# Variants of a nanobody against a bacterial thioredoxin-like fold protein

The target was a bacterial thioredoxin-like fold domain-containing protein: MKQLCILFLILFQMSCSNLSPAEQELRKTIDKHLCYDLLETVRQGNTFLTLEELRQQYDYLSVVYLQNGCRPCYPKFIEWQQMADSLHYPDNYSVLFVIQGNSYEGFMNEVLNIDYVKDRYYIIMDPEFKFLEANKDIPRWIIDALVLIDAENKIMMVRAPWLNEKIA

The starting binder was a nanobody of 119 residues: EVQLVESGGGVVQPGGSLRLSCAASGSIFSINVMRWYRQAAGIERELIATIRSDGKTWYVDSVKGRFTISRDNSENTMYLQMNSLRAEDTGLYYCAALIKRDGVPLRYWGQGTLVTVSS

Backbone model:
Amino acid sequence: MKQLCILFLILFQMSCSNLSPAEQELRKTIDKHLCYDLLETVRQGNTFLTLEELRQQYDYLSVVYLQNGCRPCYPKFIEWQQMADSLHYPDNYSVLFVIQGNSYEGFMNEVLNIDYVKDRYYIIMDPEFKFLEANKDIPRWIIDALVLIDAENKIMMVRAPWLNEKIA
Amino acid sequence: EVQLVESGGGVVQPGGSLRLSCAASGSIFSINVMRWYRQAAGIERELIATIRSDGKTWYVDSVKGRFTISRDNSENTMYLQMNSLRAEDTGLYYCAALIKRDGVPLRYWGQGTLVTVSS
Repeated sequence: MKQLCILFLILFQMSCSNLSPAEQELRKTIDKHLCYDLLETVRQGNTFLTLEELRQQYDYLSVVYLQNGCRPCYPKFIEWQQMADSLHYPDNYSVLFVIQGNSYEGFMNEVLNIDYVKDRYYIIMDPEFKFLEANKDIPRWIIDALVLIDAENKIMMVRAPWLNEKIA
Repeated sequence: EVQLVESGGGVVQPGGSLRLSCAASGSIFSINVMRWYRQAAGIERELIATIRSDGKTWYVDSVKGRFTISRDNSENTMYLQMNSLRAEDTGLYYCAALIKRDGVPLRYWGQGTLVTVSS
């Protein structure tokens, strides 16, 4: 009985050590803080608010990083908007898009050439790559995924359809 | 068809008090956030207080301890109790709310109510 329990614990521990490199990297990223304080202007459609106003509204944000000129980014924007519209979110949660580029109108023109969106979620334009520079300690594939942060900007989860399930 | 209507503005002496109200009406599923902004002449509109549906609040430093925001979720009404008013509190006070009708909530504005603090 004792010998079987010890062997079972050893085998269980050995199985847990077989995480993929991506899973190991993700585990090291959970609880790191996502930095976007250098980004000042938030828009919701044609209205604007400060980061302080945004953080007062939500305890949790999913942060989606996209780039203007990135062809796959336009379908991703549409997909996230449509997915977010189809779900019933608690009042303390929303989605924030951080878009590298100078031109909101340029980005939205490319999006609207593909499909209609209501453009009701929060967007920050980041022409100077401030978001990536501030978060250079976070692996880029994690930033390119959906990152969930809490009220202190602590990374709670990473979730994207193309990742192996069951991470974070 | 969503409408926000402010009331309770007026003229008051320094050190006096006023209570502002903001009532939301129309086809409303829920109200995520309600806010008060103020705008003095020639200045950009300033956020001064926020209240969430769960009762959490925020205040700008210049009004902390003097102003109290509250809400009645059953009436879709928000209040701003303004105490110890100063001349620099003079301005047009706007209600704003993040209102869910269906899907994603959107921001709506009232028309404003004037507060004048003068002797």

Residues were numbered sequentially along each chain, without an antibody numbering scheme. Every structure and every effect on binding came from computational prediction, not from measurement.

The site centred on a polar target helix bearing Glu52, Glu53, Gln56 and Gln57. Around it lay strand residues, including Gln44, Thr47, Leu49 and Tyr122, and loops carrying acidic Asp59 and Asp91 and basic Lys118 and Arg120. The binder's CDR1 and CDR2 loops faced the helix and the aspartates, while CDR3 reached Gln44 and Arg120. Each variant was built on, and compared with, the best design so far, called the template.

1. L106N replaced a CDR3 leucine that rested against target Arg120. The predicted result was that binding deteriorated, and the template was kept. The variant could not be placed reliably on the target. Asparagine's polar amide probably made a poorer partner than leucine for the hydrocarbon stem of the arginine.

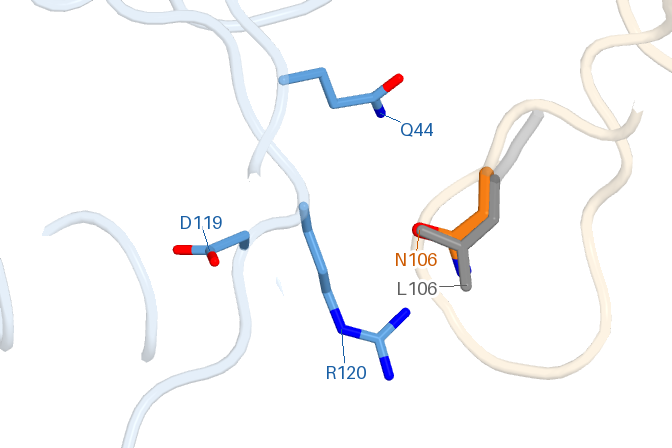
L106N beside target Gln44, Asp119 and Arg120, with the old side chain in gray, the new one in orange and target residues in blue. In every panel, a dashed line is a polar contact in that particular model; the description keeps to bonds found in a majority of the models.

2. L106D put aspartate in place of the same leucine beside target Arg120. With this edit introduced, binding was expected to weaken. No dependable arrangement of the complex emerged. Although aspartate can pair with arginine, both polar replacements fell short, suggesting that this position depended on nonpolar contact.

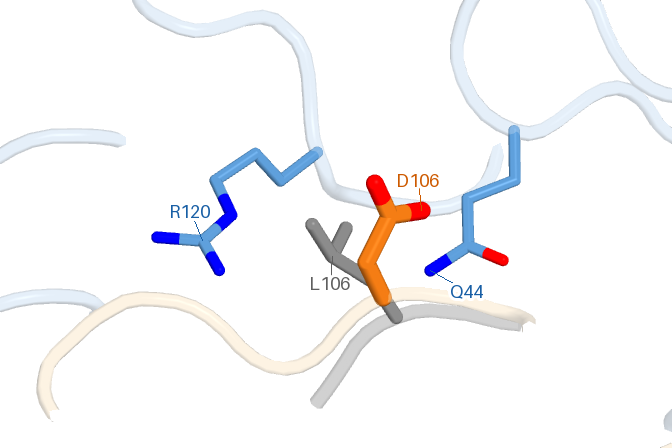
L106D superimposed on the template's pose, with target Gln44 and Arg120.

3. S30T in CDR1 was combined with D102E and V104T in CDR3. Ser30 had grazed target Asp91 and Asp102 had grazed target Arg120, while Val104 lay against target Arg120 and Tyr121, with a backbone hydrogen bond to the arginine. Upon these edits, the complex was predicted to form more readily, and the variant became the template. Glu102 made a salt bridge with target Lys118 and a backbone hydrogen bond to Arg120. Thr104 lost its backbone bond but extended its packing to target Tyr122, and Thr30 had no lasting contact. Binder Arg107 also gained a salt bridge with target Glu53. Glutamate's longer reach may have helped, but no edit was tested alone.

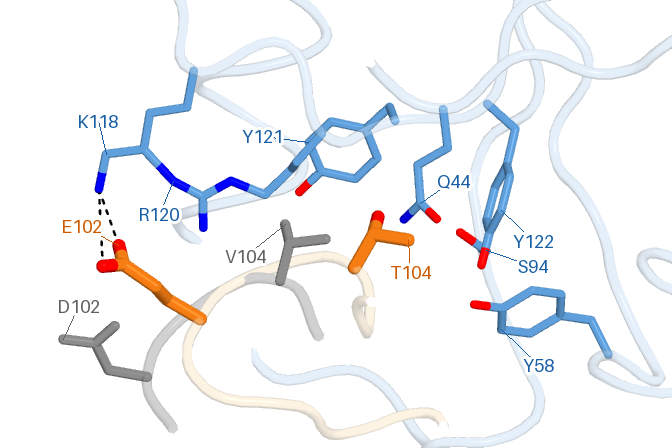
V104T and D102E among target residues including Lys118, Arg120, Tyr121 and Tyr122.

4. N32Y, R52Y and K100N altered all three CDR loops. Asn32 had brushed target Asp91, while Arg52 and Lys100 formed salt bridges with target Asp59 and Asp91, respectively. The prediction was greatly reduced binding, and the edits were dropped. The modelled complex was too uncertain to show new contacts. Removing positive charges opposite acidic loops was a plausible cause, though the added aromatic bulk could also have mattered.

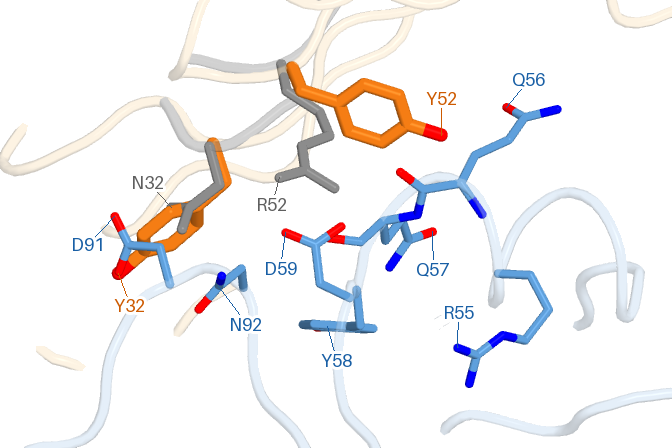
R52Y and N32Y superimposed on the template's pose, near target Gln57, Asp59 and Asp91.

5. R35H changed a CDR1 arginine that lay across target Glu53 and Gln57 and hydrogen-bonded to Gln56, Gln57 and the Glu53 backbone. The computed verdict was that binding deteriorated. No reliable placement was found for the variant. Histidine, shorter and mostly uncharged, probably could not span the same stretch of helix.

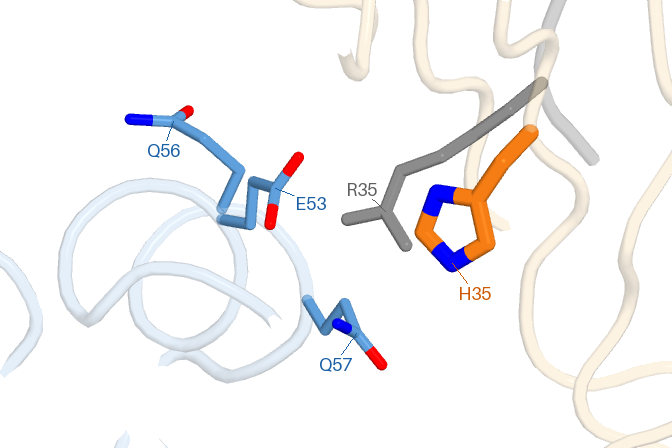
R35H facing target Glu53, Gln56 and Gln57.

6. R35K exchanged the same arginine, the partner of target Glu53, Gln56 and Gln57, for lysine. With lysine introduced, binding was predicted to stay about the same, and the template retained arginine. Lys35 formed a salt bridge with Glu53 and both touched and hydrogen-bonded to Gln57. Other contacts shifted: binder Ser53 gained a hydrogen bond to target Asp91, for example, while binder Thr50 lost its bond to Gln56. A long, positively charged side chain appeared to be sufficient here.

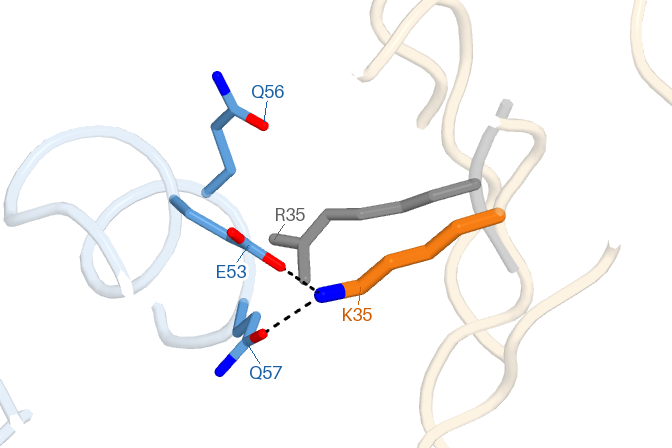
R35K beside target Glu53, Gln56 and Gln57.

7. R35N placed asparagine where the arginine had engaged target Glu53, Gln56 and Gln57. Upon this edit, the complex was predicted to form less readily, and its geometry was uncertain. Asparagine can form hydrogen bonds, but it presumably lacked the reach and charge shared by arginine and lysine.

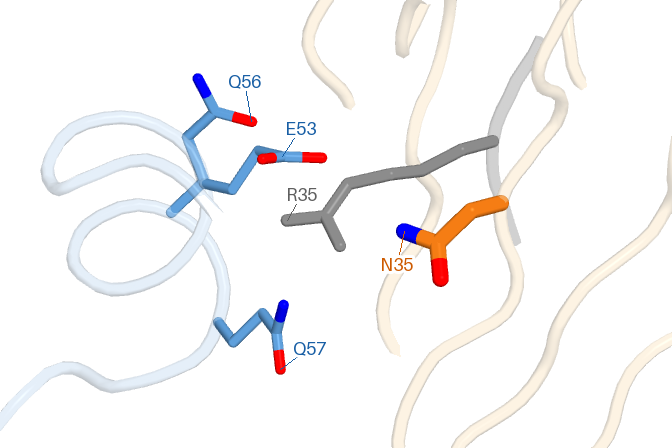
R35N with target Glu53, Gln56 and Gln57.

8. L98R replaced a CDR3 leucine that sat against target Gln57. The computational call was a large reduction in binding, so Leu98 stayed. No trustworthy contacts could be assigned. A longer, charged side chain may have crowded Gln57, which binder Arg35 already engaged.

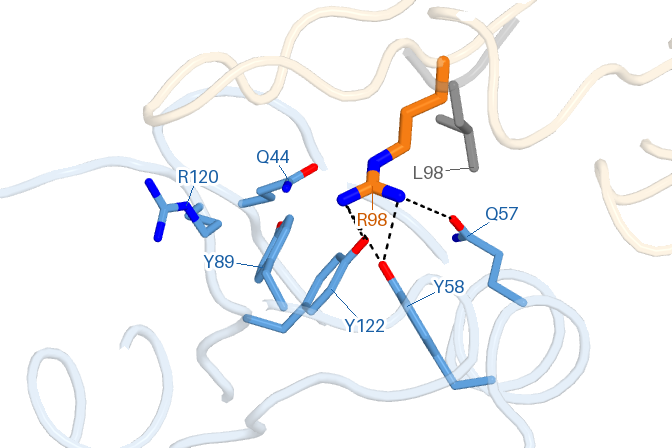
L98R among target residues including Gln57, Tyr58, Arg120 and Tyr122.

9. R35Y substituted tyrosine for the arginine spanning target Glu53, Gln56 and Gln57. The conclusion for this edit was that predicted binding deteriorated. The binder found no well-defined position on the target. Size and a hydroxyl group apparently did not make up for a flexible, positively charged chain.

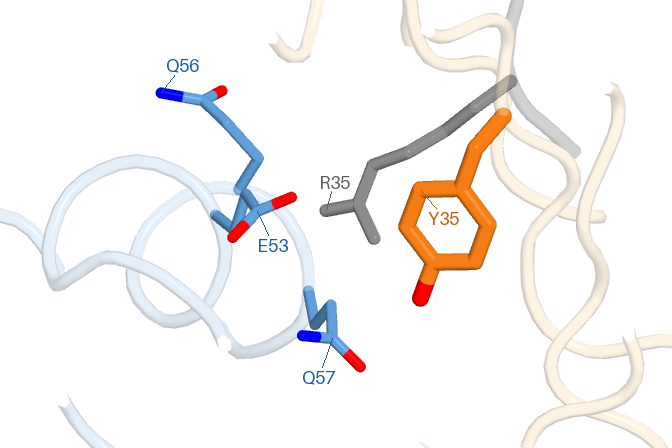
R35Y opposite target Glu53, Gln56 and Gln57.

10. R107Y changed a CDR3 arginine that had hydrogen-bonded to the backbone of target Phe48 and formed a salt bridge with Glu53. With tyrosine introduced, binding was expected to improve, and this variant became the template. Tyr107 lay against target Thr47 and Gln57 and hydrogen-bonded to the latter. Binder Thr104 gained a backbone bond to target Arg120, although binder Lys100 and Glu102 lost their salt bridges. A broad ring with a polar tip seemed to suit the surface between strand and helix.

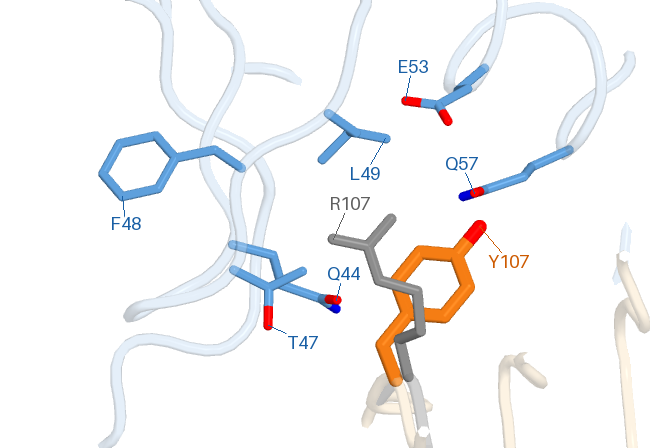
R107Y near target Thr47, Phe48, Leu49, Glu53 and Gln57.

11. P105Q replaced a CDR3 proline whose backbone hydrogen-bonded to target Gln44. Upon this edit, the complex was predicted to form far less readily. Gln105 kept that bond, but its neighbours suffered: Thr104 lost its backbone bond to target Arg120, and Leu106 lost contact with Gln44. New bonds from binder Asn32 and Lys100 to target Asp91 did not compensate. Proline's rigid ring had probably held the loop in shape.

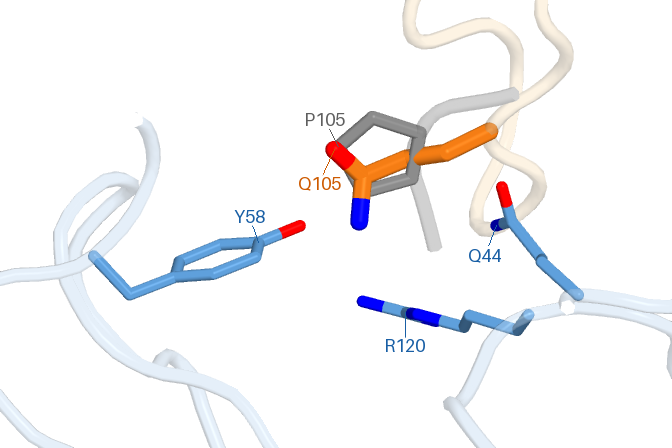
P105Q beside target Gln44, Tyr58 and Arg120.

12. Y107Q exchanged the tyrosine that contacted target Thr47 and Gln57 for glutamine. The predicted result was that binding deteriorated sharply. Gln107 only skimmed target Gln44 and Thr47, and binder Arg35 and Arg52 lost some of their helix contacts. A polar tip alone seemed a poor substitute for the ring's packing surface.

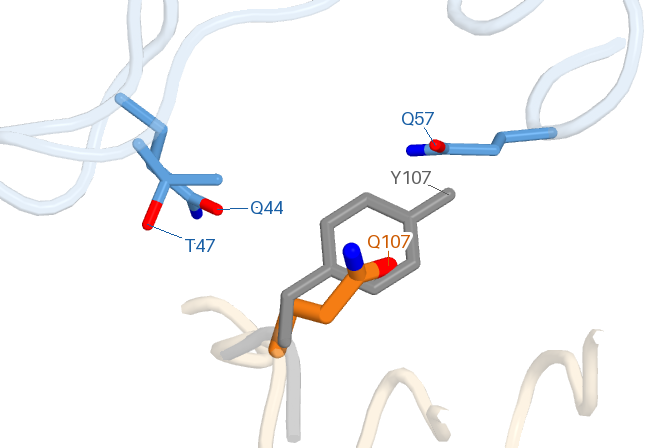
Y107Q with target Gln44, Thr47 and Gln57.

13. R35Y, K100R and Y107R were made together. Arg35 had engaged target Glu53, Gln56 and Gln57, Lys100 had lightly touched target Asp91, and Tyr107 had rested on target Thr47 and Gln57. With these edits introduced, binding was expected to weaken greatly, and none was kept. Tyr35 retained only Gln57, Arg100 formed a salt bridge with Asp91, and Arg107 hydrogen-bonded to target Gln44 and Gln57. Binder Val33, Tyr37 and Thr50 all lost helix contacts. A loosened hold on the helix was the likely cause, consistent with the single edits at positions 35 and 107, but the effect of K100R could not be separated.

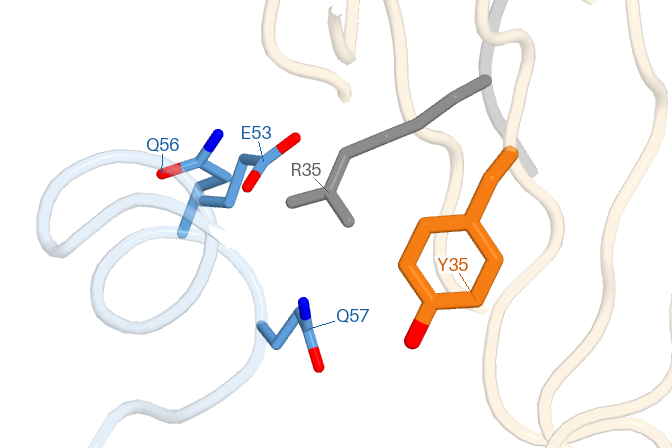
The R35Y edit of this variant, with target Glu53, Gln56 and Gln57.

14. R52Y, on its own, replaced the CDR2 arginine that lay against target Gln57 and paired with Asp59. The prediction was much weaker binding, with no dependable model of the complex. Loss of the salt bridge was a likely reason, particularly as binder Asp54 placed a negative charge near target Asp59. This edit alone might therefore have accounted for variant 4.

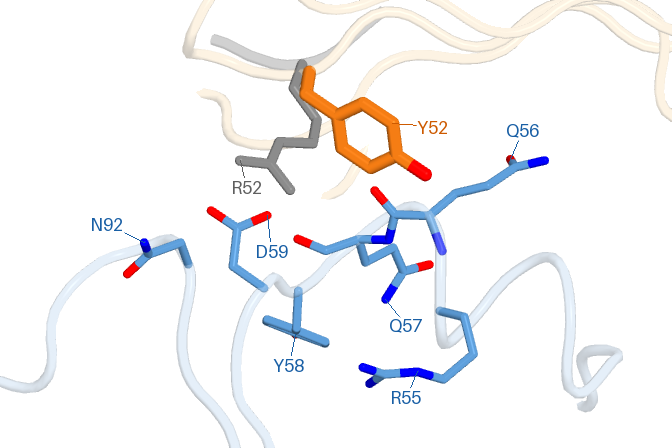
R52Y superimposed on the template's pose, near target Gln56, Gln57 and Asp59.

15. W58H changed a CDR2 tryptophan that leaned on target Gln56. The computed verdict was that binding deteriorated. His58 still touched Gln56, so the contacts did not explain the decline, though the smaller ring may have covered less of the helix.

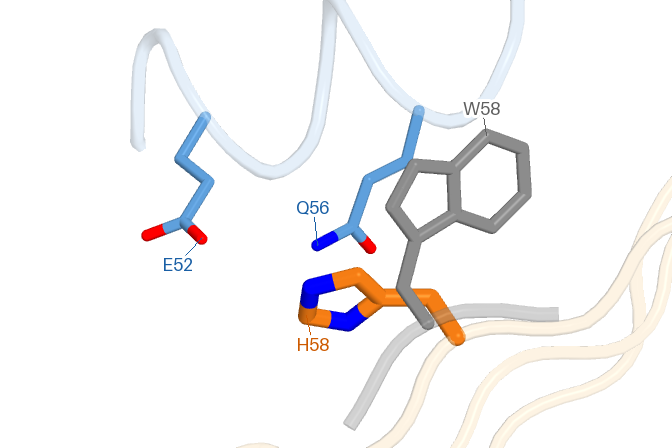
W58H beside target Glu52 and Gln56.

16. W58N put asparagine in place of that tryptophan against target Gln56. With this edit introduced, binding was predicted to weaken, and Trp58 was retained. Asn58 kept the contact, but binder Arg35 lost its hydrogen bond to Gln56 and binder Arg52 no longer lay against target Gln57. Together, the two replacements suggested that tryptophan's large surface mattered.

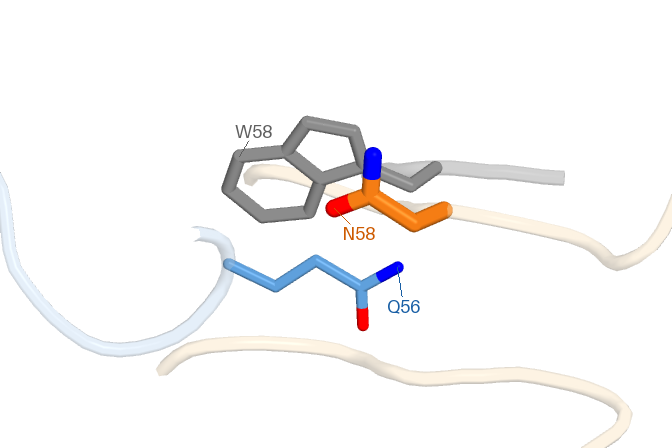
W58N next to target Gln56.

17. I99V shortened a CDR3 isoleucine that had no persistent contact with the target. Upon this edit, the complex was predicted to form more readily, and the variant became the template. Val99 had no lasting contact either. Elsewhere, binder Asn32 gained a hydrogen bond to target Asp91, and binder Thr50 and Trp58 settled against target Gln56 and Glu52, respectively. Binder Leu47 and Thr104 lost their respective contacts with target Glu53 and Arg120. The benefit was presumably indirect, perhaps from a small shift in how CDR3 sat.

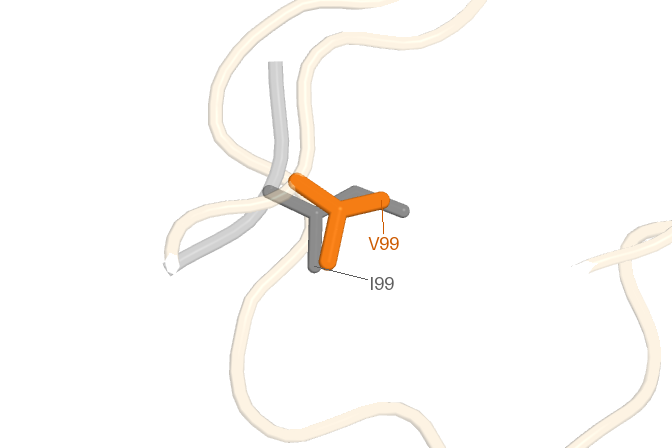
I99V in the binder, with no target residue near enough to be drawn.

Variant 17 was the best design overall. It carried S30T, I99V, D102E, V104T and R107Y, and its confidently modelled interface ranked far above that of the starting binder.

Its sequence was: EVQLVESGGGVVQPGGSLRLSCAASGSIFTINVMRWYRQAAGIERELIATIRSDGKTWYVDSVKGRFTISRDNSENTMYLQMNSLRAEDTGLYYCAALVKREGTPLYYWGQGTLVTVSS

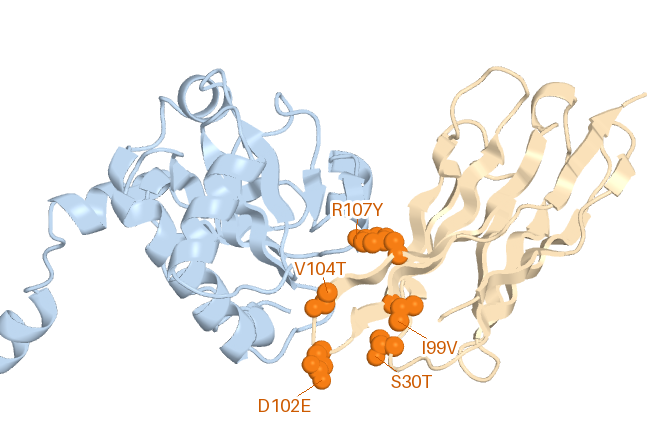
The final complex, with the target in pale blue, the binder in pale orange and side chains that differ from the start as orange spheres.

The predictions favored a binder that surrounded the target helix, especially Gln57, with both hydrogen bonds and packing. On the binder, this meant a long, positive side chain at position 35, either arginine or lysine, facing target Glu53, and arginine at 52 facing target Asp59. Large aromatic residues flanked them: tryptophan at 58 over target Glu52 and Gln56, and tyrosine at 107, which in the final design lay on target Thr47 and Leu49 and hydrogen-bonded to Gln57 and Tyr122.

Elsewhere in CDR3, the predictions favored leucine at 98, valine at 99, proline at 105 and, at least in the starting binder, leucine at 106. Binder Glu102 paired with target Lys118, though it was tested only alongside Thr30 and Thr104. The edits to avoid were those that removed the positive charge at 35 or 52, shrank or removed the rings at 58 and 107, put arginine at 98 or a small polar residue at 106, or gave up the rigidity of Pro105.